The target is a Rieske domain-containing protein from Euteleosteomorpha: MEDRGEGEEPAAGLHFVGMKEDLIKAKRSFRTLEGRDILVLYHQEMFYALDFHCYHAGGPLQNGDIEEFDGKLCIVCPKHKYKISLAEGESIYRATNPYDPVPTTRWYSKGIKQRVHTVTETDGDVYVTLSHMSRFIESDYFQGEKGKAERERMEAEDSSKKSNTTS

The starting design is a 63-residue minibinder: SISPMMIVRAIANFKDRAEAIAYLERILRKLQDPNRKYFKKATDEERREAIELAQRRLRELAQ

Backbone model:
Amino acid sequence: MEDRGEGEEPAAGLHFVGMKEDLIKAKRSFRTLEGRDILVLYHQEMFYALDFHCYHAGGPLQNGDIEEFDGKLCIVCPKHKYKISLAEGESIYRATNPYDPVPTTRWYSKGIKQRVHTVTETDGDVYVTLSHMSRFIESDYFQGEKGKAERERMEAEDSSKKSNTTS
Amino acid sequence: SISPMMIVRAIANFKDRAEAIAYLERILRKLQDPNRKYFKKATDEERREAIELAQRRLRELAQ
């Protein structure tokens, strides 16, 4: 029987991340849970949790704008403006279909790219349950050793580019 | 069934030092509440251990 241990492992990956009132006031909180960097968000009376580092290049999502696109609430990565849905971690974009008789812009999807995690509230305390890691999602890369090294290299290159803009 | 020790350990590892201090102080008040409104499933031993850990961590963060 495939579901014998349901009650035994409901707390696997369950982590306290803060009190509700404090998380609402902060709106965005950074946490590292089991070595994984997580962004906890409060927006429009809902909590969300997702990987902190954008799936594309590992940039921090902390300061991303939260806007609605195509009926989906998204966080916009500050680095490259990828739009990531908060509910599922779907990456969406707008483009003109070159085969339409009238050029119109439409929303398209790249699929699920950013891992999202479950938020649970109990008695004014807030917890995150880490998503089951049975399937690779692109944001996972930036949580491992190679991805961390790549993020750090990109940050150094960005700083070097700014310092190299001298006349 | 989150134990008070698990909560104190989670808070002790928050990255923001000031945030960790504020949370530890609040959790201490809950653990020391004479009406025992919080952590009702925790034994007296579990409560005492969590209090000691929180107090030790607060001293470390204050330095």

The site lies mostly on the target's strands, where Phe16, Met19 and Phe30 offer nonpolar surface and Arg31 and Asp125 supply charges, joined by Asp22 on a helix. The binder meets it with its first two helices and nearby loops. Every structure here, and the effect of every swap, is computed rather than measured. Each round edits the best design so far, called the parent.

## Round 1: Phe14Val and Arg26Met

The predicted verdict on Phe14Val with Arg26Met is strongly destabilizing for binding. In the parent, loop residue Phe14 rests against the target's Phe16, Val17 and Arg31, while Arg26 on helix 2 touches target Met19 and forms a salt bridge with Asp22. The variant gives up both a ring and a charge, and cannot be placed reliably on the target. Either loss could be responsible.

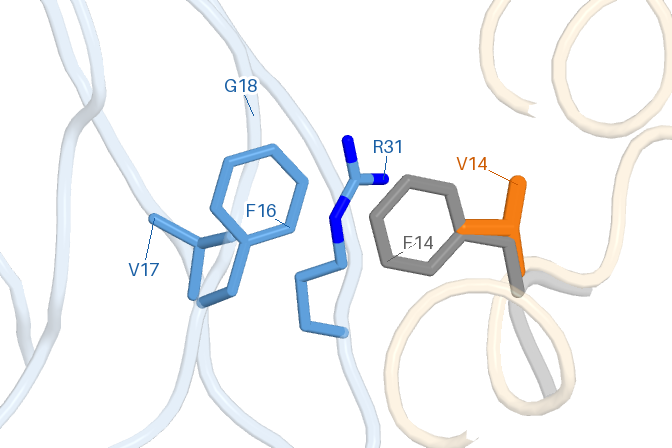
Phe14Val laid onto the parent's pose, with the old side chain in gray, the new in orange, and target residues including Phe16, Val17 and Arg31 in blue. Here and below, any dashes link polar atoms that lie close in one sampled model; a bond that most other predictions lack is treated as absent in the text.

## Round 2: Ala10Val and Tyr23Leu

Ala10Val with Tyr23Leu appears to impair modelled binding severely. Ala10 on helix 1 only grazes target Phe16. Tyr23 on helix 2 covers target Phe16, Gly18, Met19 and Asp22, and hydrogen bonds to Asp22 and the Met19 backbone. No clear binding position emerges, perhaps because leucine cannot match tyrosine's reach or because valine crowds the interface.

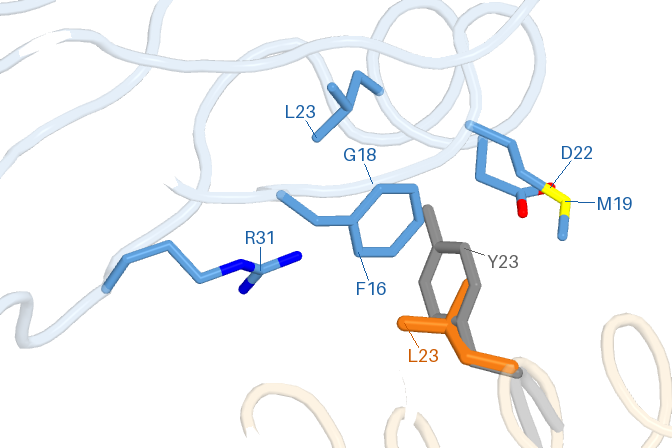
Tyr23Leu on the parent's pose, near target Phe16, Met19 and Asp22.

## Round 3: Arg26Lys

Arg26Lys brings a gain in predicted affinity and becomes the parent. Lysine keeps the contact with target Met19 and the salt bridge to Asp22. The binder shifts, bringing its Ile2 against target Pro10, while its Tyr38 meets target Met19 and hydrogen bonds to Asp125. A more compact positive group may let it settle more comfortably.

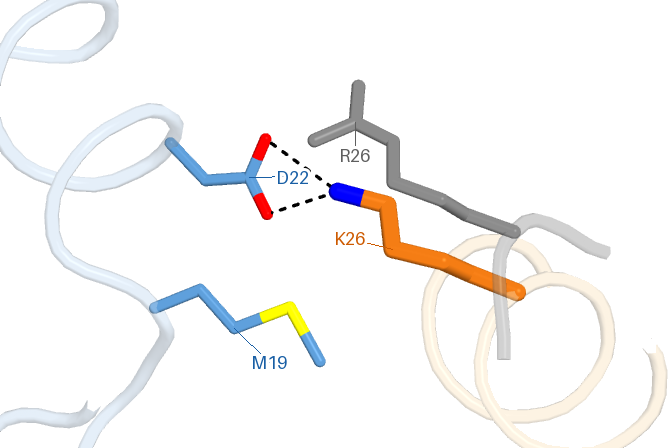
Arg26Lys beside target Met19 and Asp22.

## Round 4: Phe14Leu

Phe14Leu is computed to be strongly destabilizing for binding. Leucine is still hydrophobic, yet the binder finds no dependable placement. This parent seems to rely on a broad, flat ring against target Phe16, Val17 and Arg31.

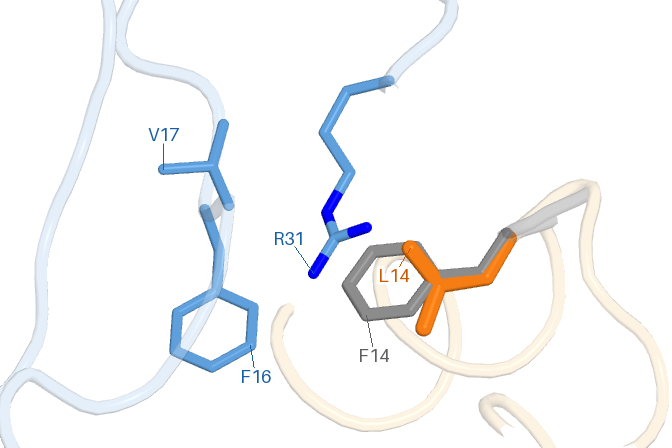
Phe14Leu on the parent's pose, near target Phe16, Val17 and Arg31.

## Round 5: Phe14Leu and Lys40Pro

Phe14Leu with Lys40Pro appears to weaken predicted binding sharply, again leaving the pose uncertain. The binder's Lys40 sits in a loop with no lasting target contact. Leucine alone already causes such a drop, so all we learn about the proline is that it offers no rescue.

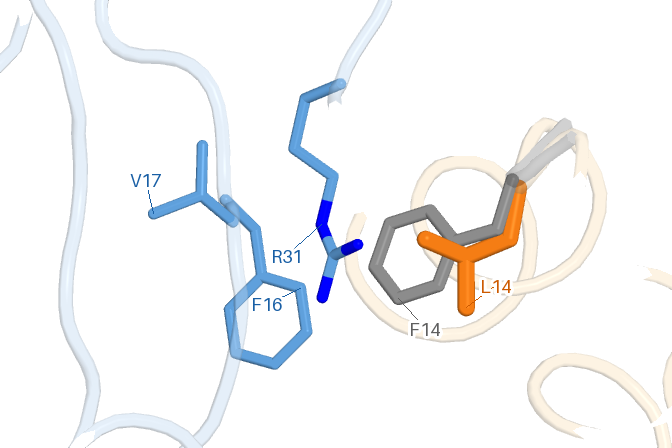
Phe14Leu from this pair, overlaid on the parent's pose by target Phe16, Val17 and Arg31.

## Round 6: Lys26Leu

Lys26Leu shows a large loss in predicted affinity, with no convincing bound arrangement. Leucine could in principle suit target Met19, but it cannot pair with Asp22. That suggests the positive charge matters here.

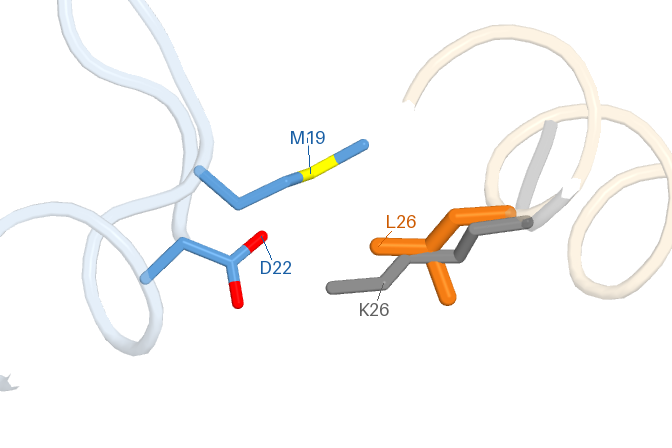
Lys26Leu with target Met19 and Asp22.

## Round 7: Phe14Tyr and Lys15Asn

For Phe14Tyr with Lys15Asn, the computed verdict is heavily destabilizing. Tyrosine adds a hydroxyl to the ring lying against target Phe16, Val17 and Arg31, and asparagine shortens the loop side chain that leans on target Phe30. Either might spoil the fit, but there is no trustworthy pose to inspect.

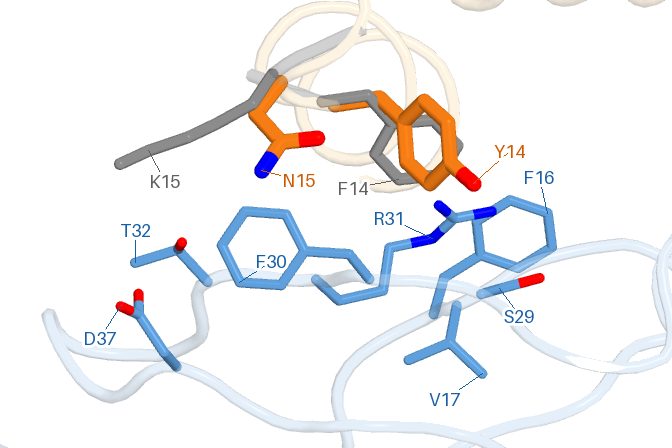
Phe14Tyr and Lys15Asn on the parent's pose, near target Phe16, Phe30 and Arg31.

## Round 8: Lys26Arg and Lys41His

Lys26Arg with Lys41His appears to impair modelled binding. Arginine retains the contacts with target Met19 and Asp22, but the binder shifts and its Ile2 leaves target Pro10. In a binder loop, His41 drops the contact lysine made with target Glu6. The result agrees with round 3, though histidine may contribute too.

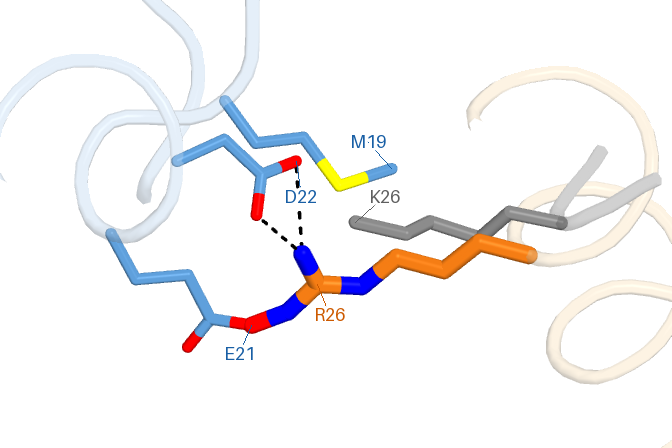
Lys26Arg beside target Met19, Glu21 and Asp22.

## Round 9: Phe14Ile

Phe14Ile gives a steep loss in expected affinity, and the binder's position becomes unclear. Like leucine, branched isoleucine probably cannot span target Phe16, Val17 and Arg31 as the ring does in this parent.

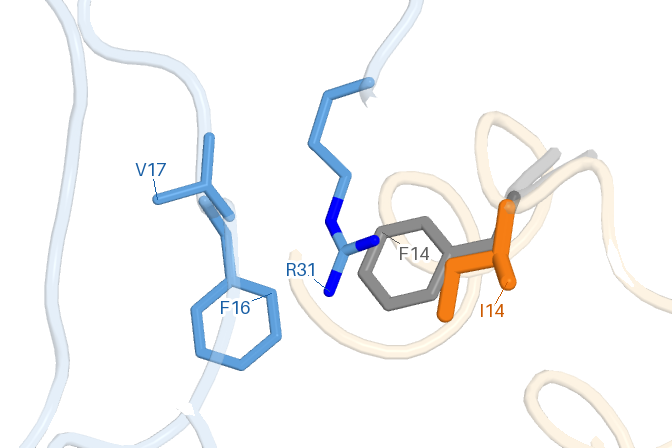
Phe14Ile on the parent's pose, near target Phe16, Val17 and Arg31.

## Round 10: Tyr23Glu

Tyr23Glu is predicted to be strongly destabilizing, with no well-defined complex. It removes the ring that lies over target Gly18, Met19 and Asp22, along with its hydrogen bonds. It also puts a negative charge near Asp22, where repulsion is likely.

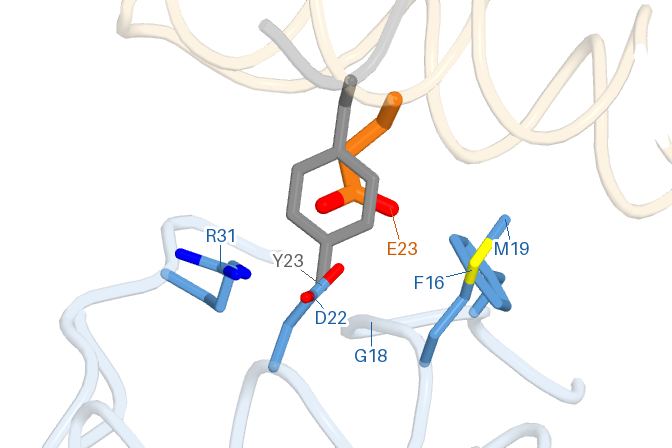
Tyr23Glu with target Gly18, Met19 and Asp22.

## Round 11: Phe14Arg

Phe14Arg appears to damage modelled binding badly, leaving no reliable pose. A flexible, charged side chain is probably a poor match for target Phe16 and Val17, and it may repel Arg31.

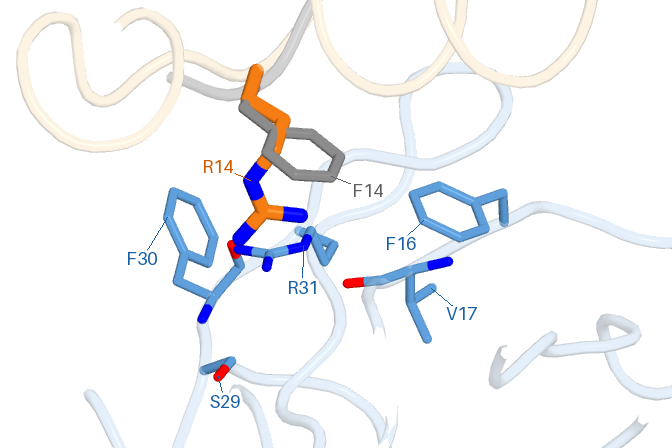
Phe14Arg on the parent's pose, near target Phe16, Val17 and Arg31.

## Round 12: Lys15Pro

Lys15Pro yields a large gain in predicted affinity and is carried forward. Proline keeps the contact with target Phe30 and adds one with Arg31. It may also stiffen the loop, and it removes a positive charge near that arginine. The gain comes even though the binder's Ile2 leaves target Pro10 and its Tyr23 loses the hydrogen bond to target Asp22.

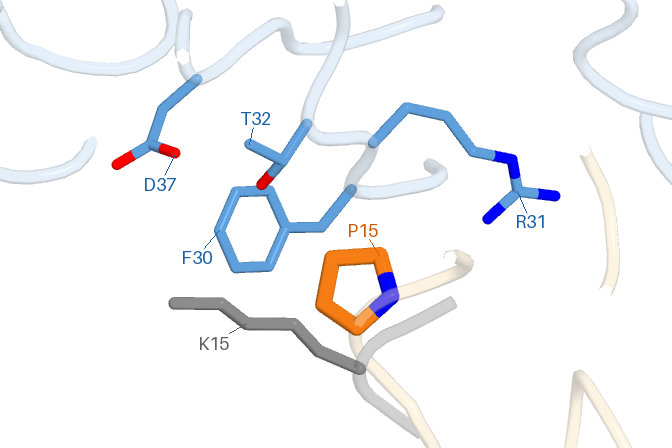
Lys15Pro beside target Phe30, Arg31 and Thr32.

## Round 13: Ile7Ala and Arg9Gln

Ile7Ala with Arg9Gln is computed to stabilize binding, and both join the parent. Neither new helix 1 residue holds a target contact, although Ile7 used to touch target Phe16.

Instead, the binder repositions. Its Ile11 and Phe14 leave target Phe16, while its Asn13 hydrogen bonds to that residue's backbone. Its Ile2 moves from target Tyr127 to Phe16 and gains a backbone hydrogen bond to Asp125. The smaller alanine may make room for this, but the two swaps are not tested separately.

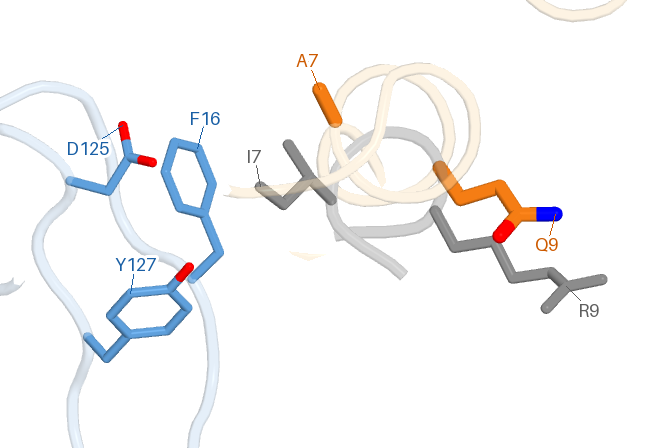
Ile7Ala and Arg9Gln with target Phe16, Asp125 and Tyr127.

## Round 14: Ser1Thr and Asn13Asp

Ser1Thr with Asn13Asp appears to weaken predicted binding. The binder's first residue only brushes the target either way. On helix 1, Asp13 keeps the backbone pairing with target Thr32 and the contact with Leu33, but loses the hydrogen bond to the Phe16 backbone. The binder's Pro15 also slips off target Thr32. Aspartate lacks asparagine's side-chain hydrogen bond donor, a plausible cause that this pair cannot isolate.

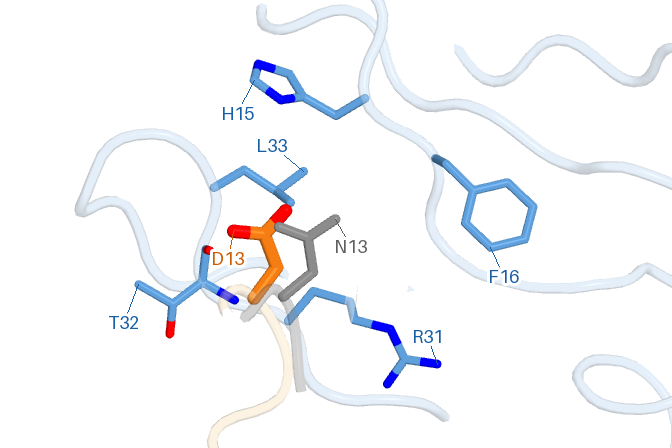
Asn13Asp beside target Phe16, Thr32 and Leu33.

## Round 15: Tyr38Phe

Tyr38Phe makes essentially no change in predicted affinity, so the parent stays. This binder loop residue reached the target in round 3, but now neither ring makes a persistent contact, which may explain why the hydroxyl is dispensable. The binder's Lys30 loses touch with target Met19 at no evident cost.

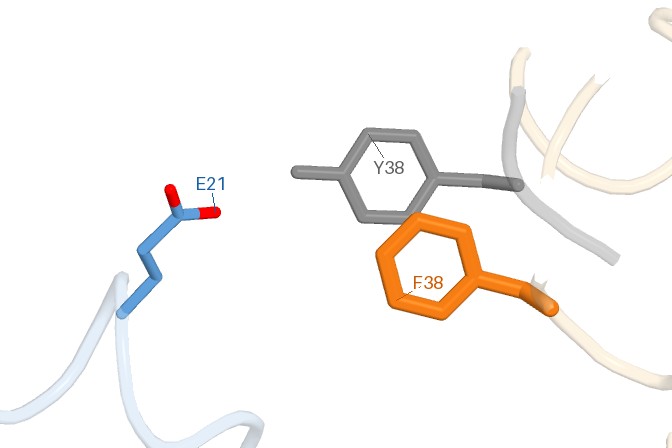
Tyr38Phe with target Glu21.

## Round 16: Ile2Leu

The computed verdict on Ile2Leu is neutral, and the swap is not kept. In the binder's opening loop, leucine touches target Tyr127 as well as Phe16, but gives up the backbone hydrogen bond to Asp125. The binder's Tyr23 replaces its Lys30 against target Met19. These trades may roughly cancel.

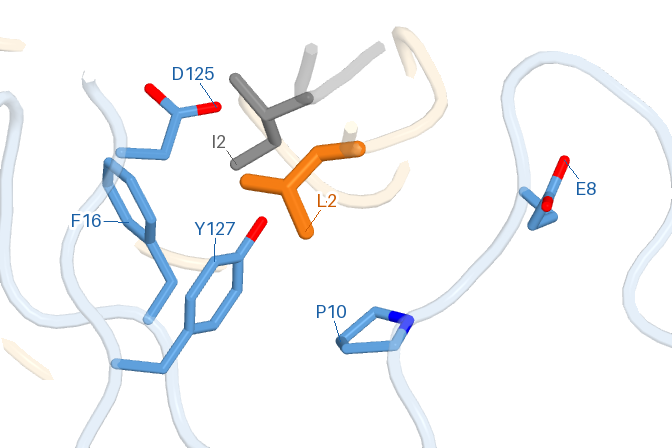
Ile2Leu beside target Phe16, Asp125 and Tyr127.

## Round 17: Phe14Ile

Phe14Ile now appears to have little effect on modelled binding, and the parent stands. Either side chain touches only target Arg31. The binder's Lys30 takes over the salt bridge to target Asp22 from Lys26, and its Tyr38 and Phe39 reach target Glu21 and Met19, respectively. Its Asn13 and Tyr23 lose their links to target Phe16.

The same swap was very costly in round 9. With Pro15, Ala7 and Gln9 in place, the interface seems to depend less on the ring.

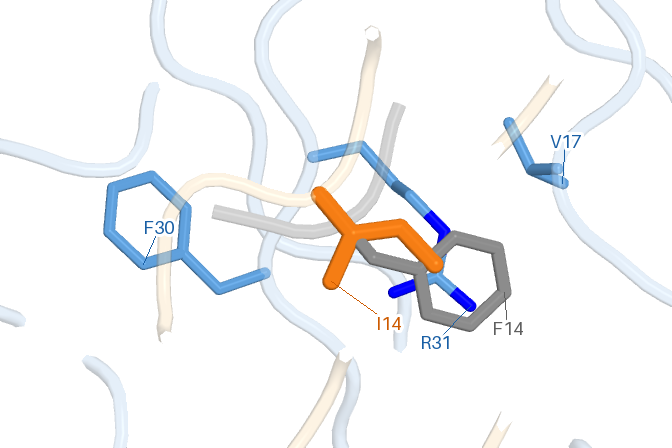
Phe14Ile with target Val17, Phe30 and Arg31.

## What the target wants

The best design comes from round 13. It carries Ile7Ala, Arg9Gln, Lys15Pro and Arg26Lys, and is predicted to bind far better than the start: SISPMMAVQAIANFPDRAEAIAYLEKILRKLQDPNRKYFKKATDEERREAIELAQRRLRELAQ

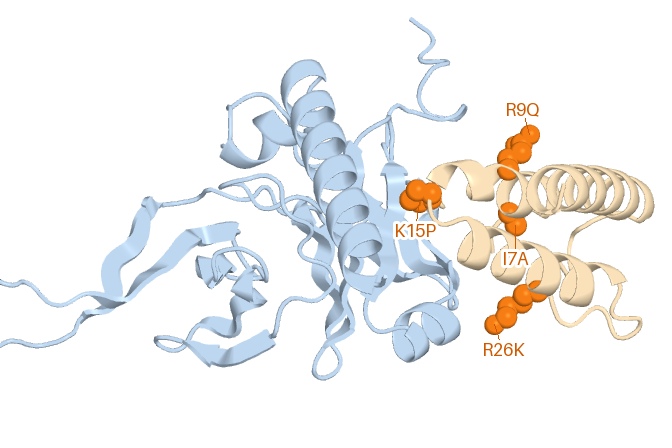
The final complex, with the target in pale blue, the binder in pale orange and the side chains changed from the start as orange spheres.

The predictions favor proline at binder position 15, against target Phe30, Arg31 and Thr32, and lysine over arginine at 26, paired with target Asp22. They also favor keeping Tyr23 against target Phe16 and, less certainly, Asn13 as a hydrogen bond donor to its backbone. Phenylalanine is the safest choice at 14, with isoleucine tolerated only in the final background, while position 2 accepts isoleucine or leucine.

The binder's Ala10, Glu19 and Lys30 complete the interface at target Phe16, Arg31 and Met19, respectively, though none is tested alone. The predictions argue against leucine at 26, glutamate at 23, arginine at 14 and possibly aspartate at 13. They also suggest rechecking such preferences whenever the binder shifts on the target.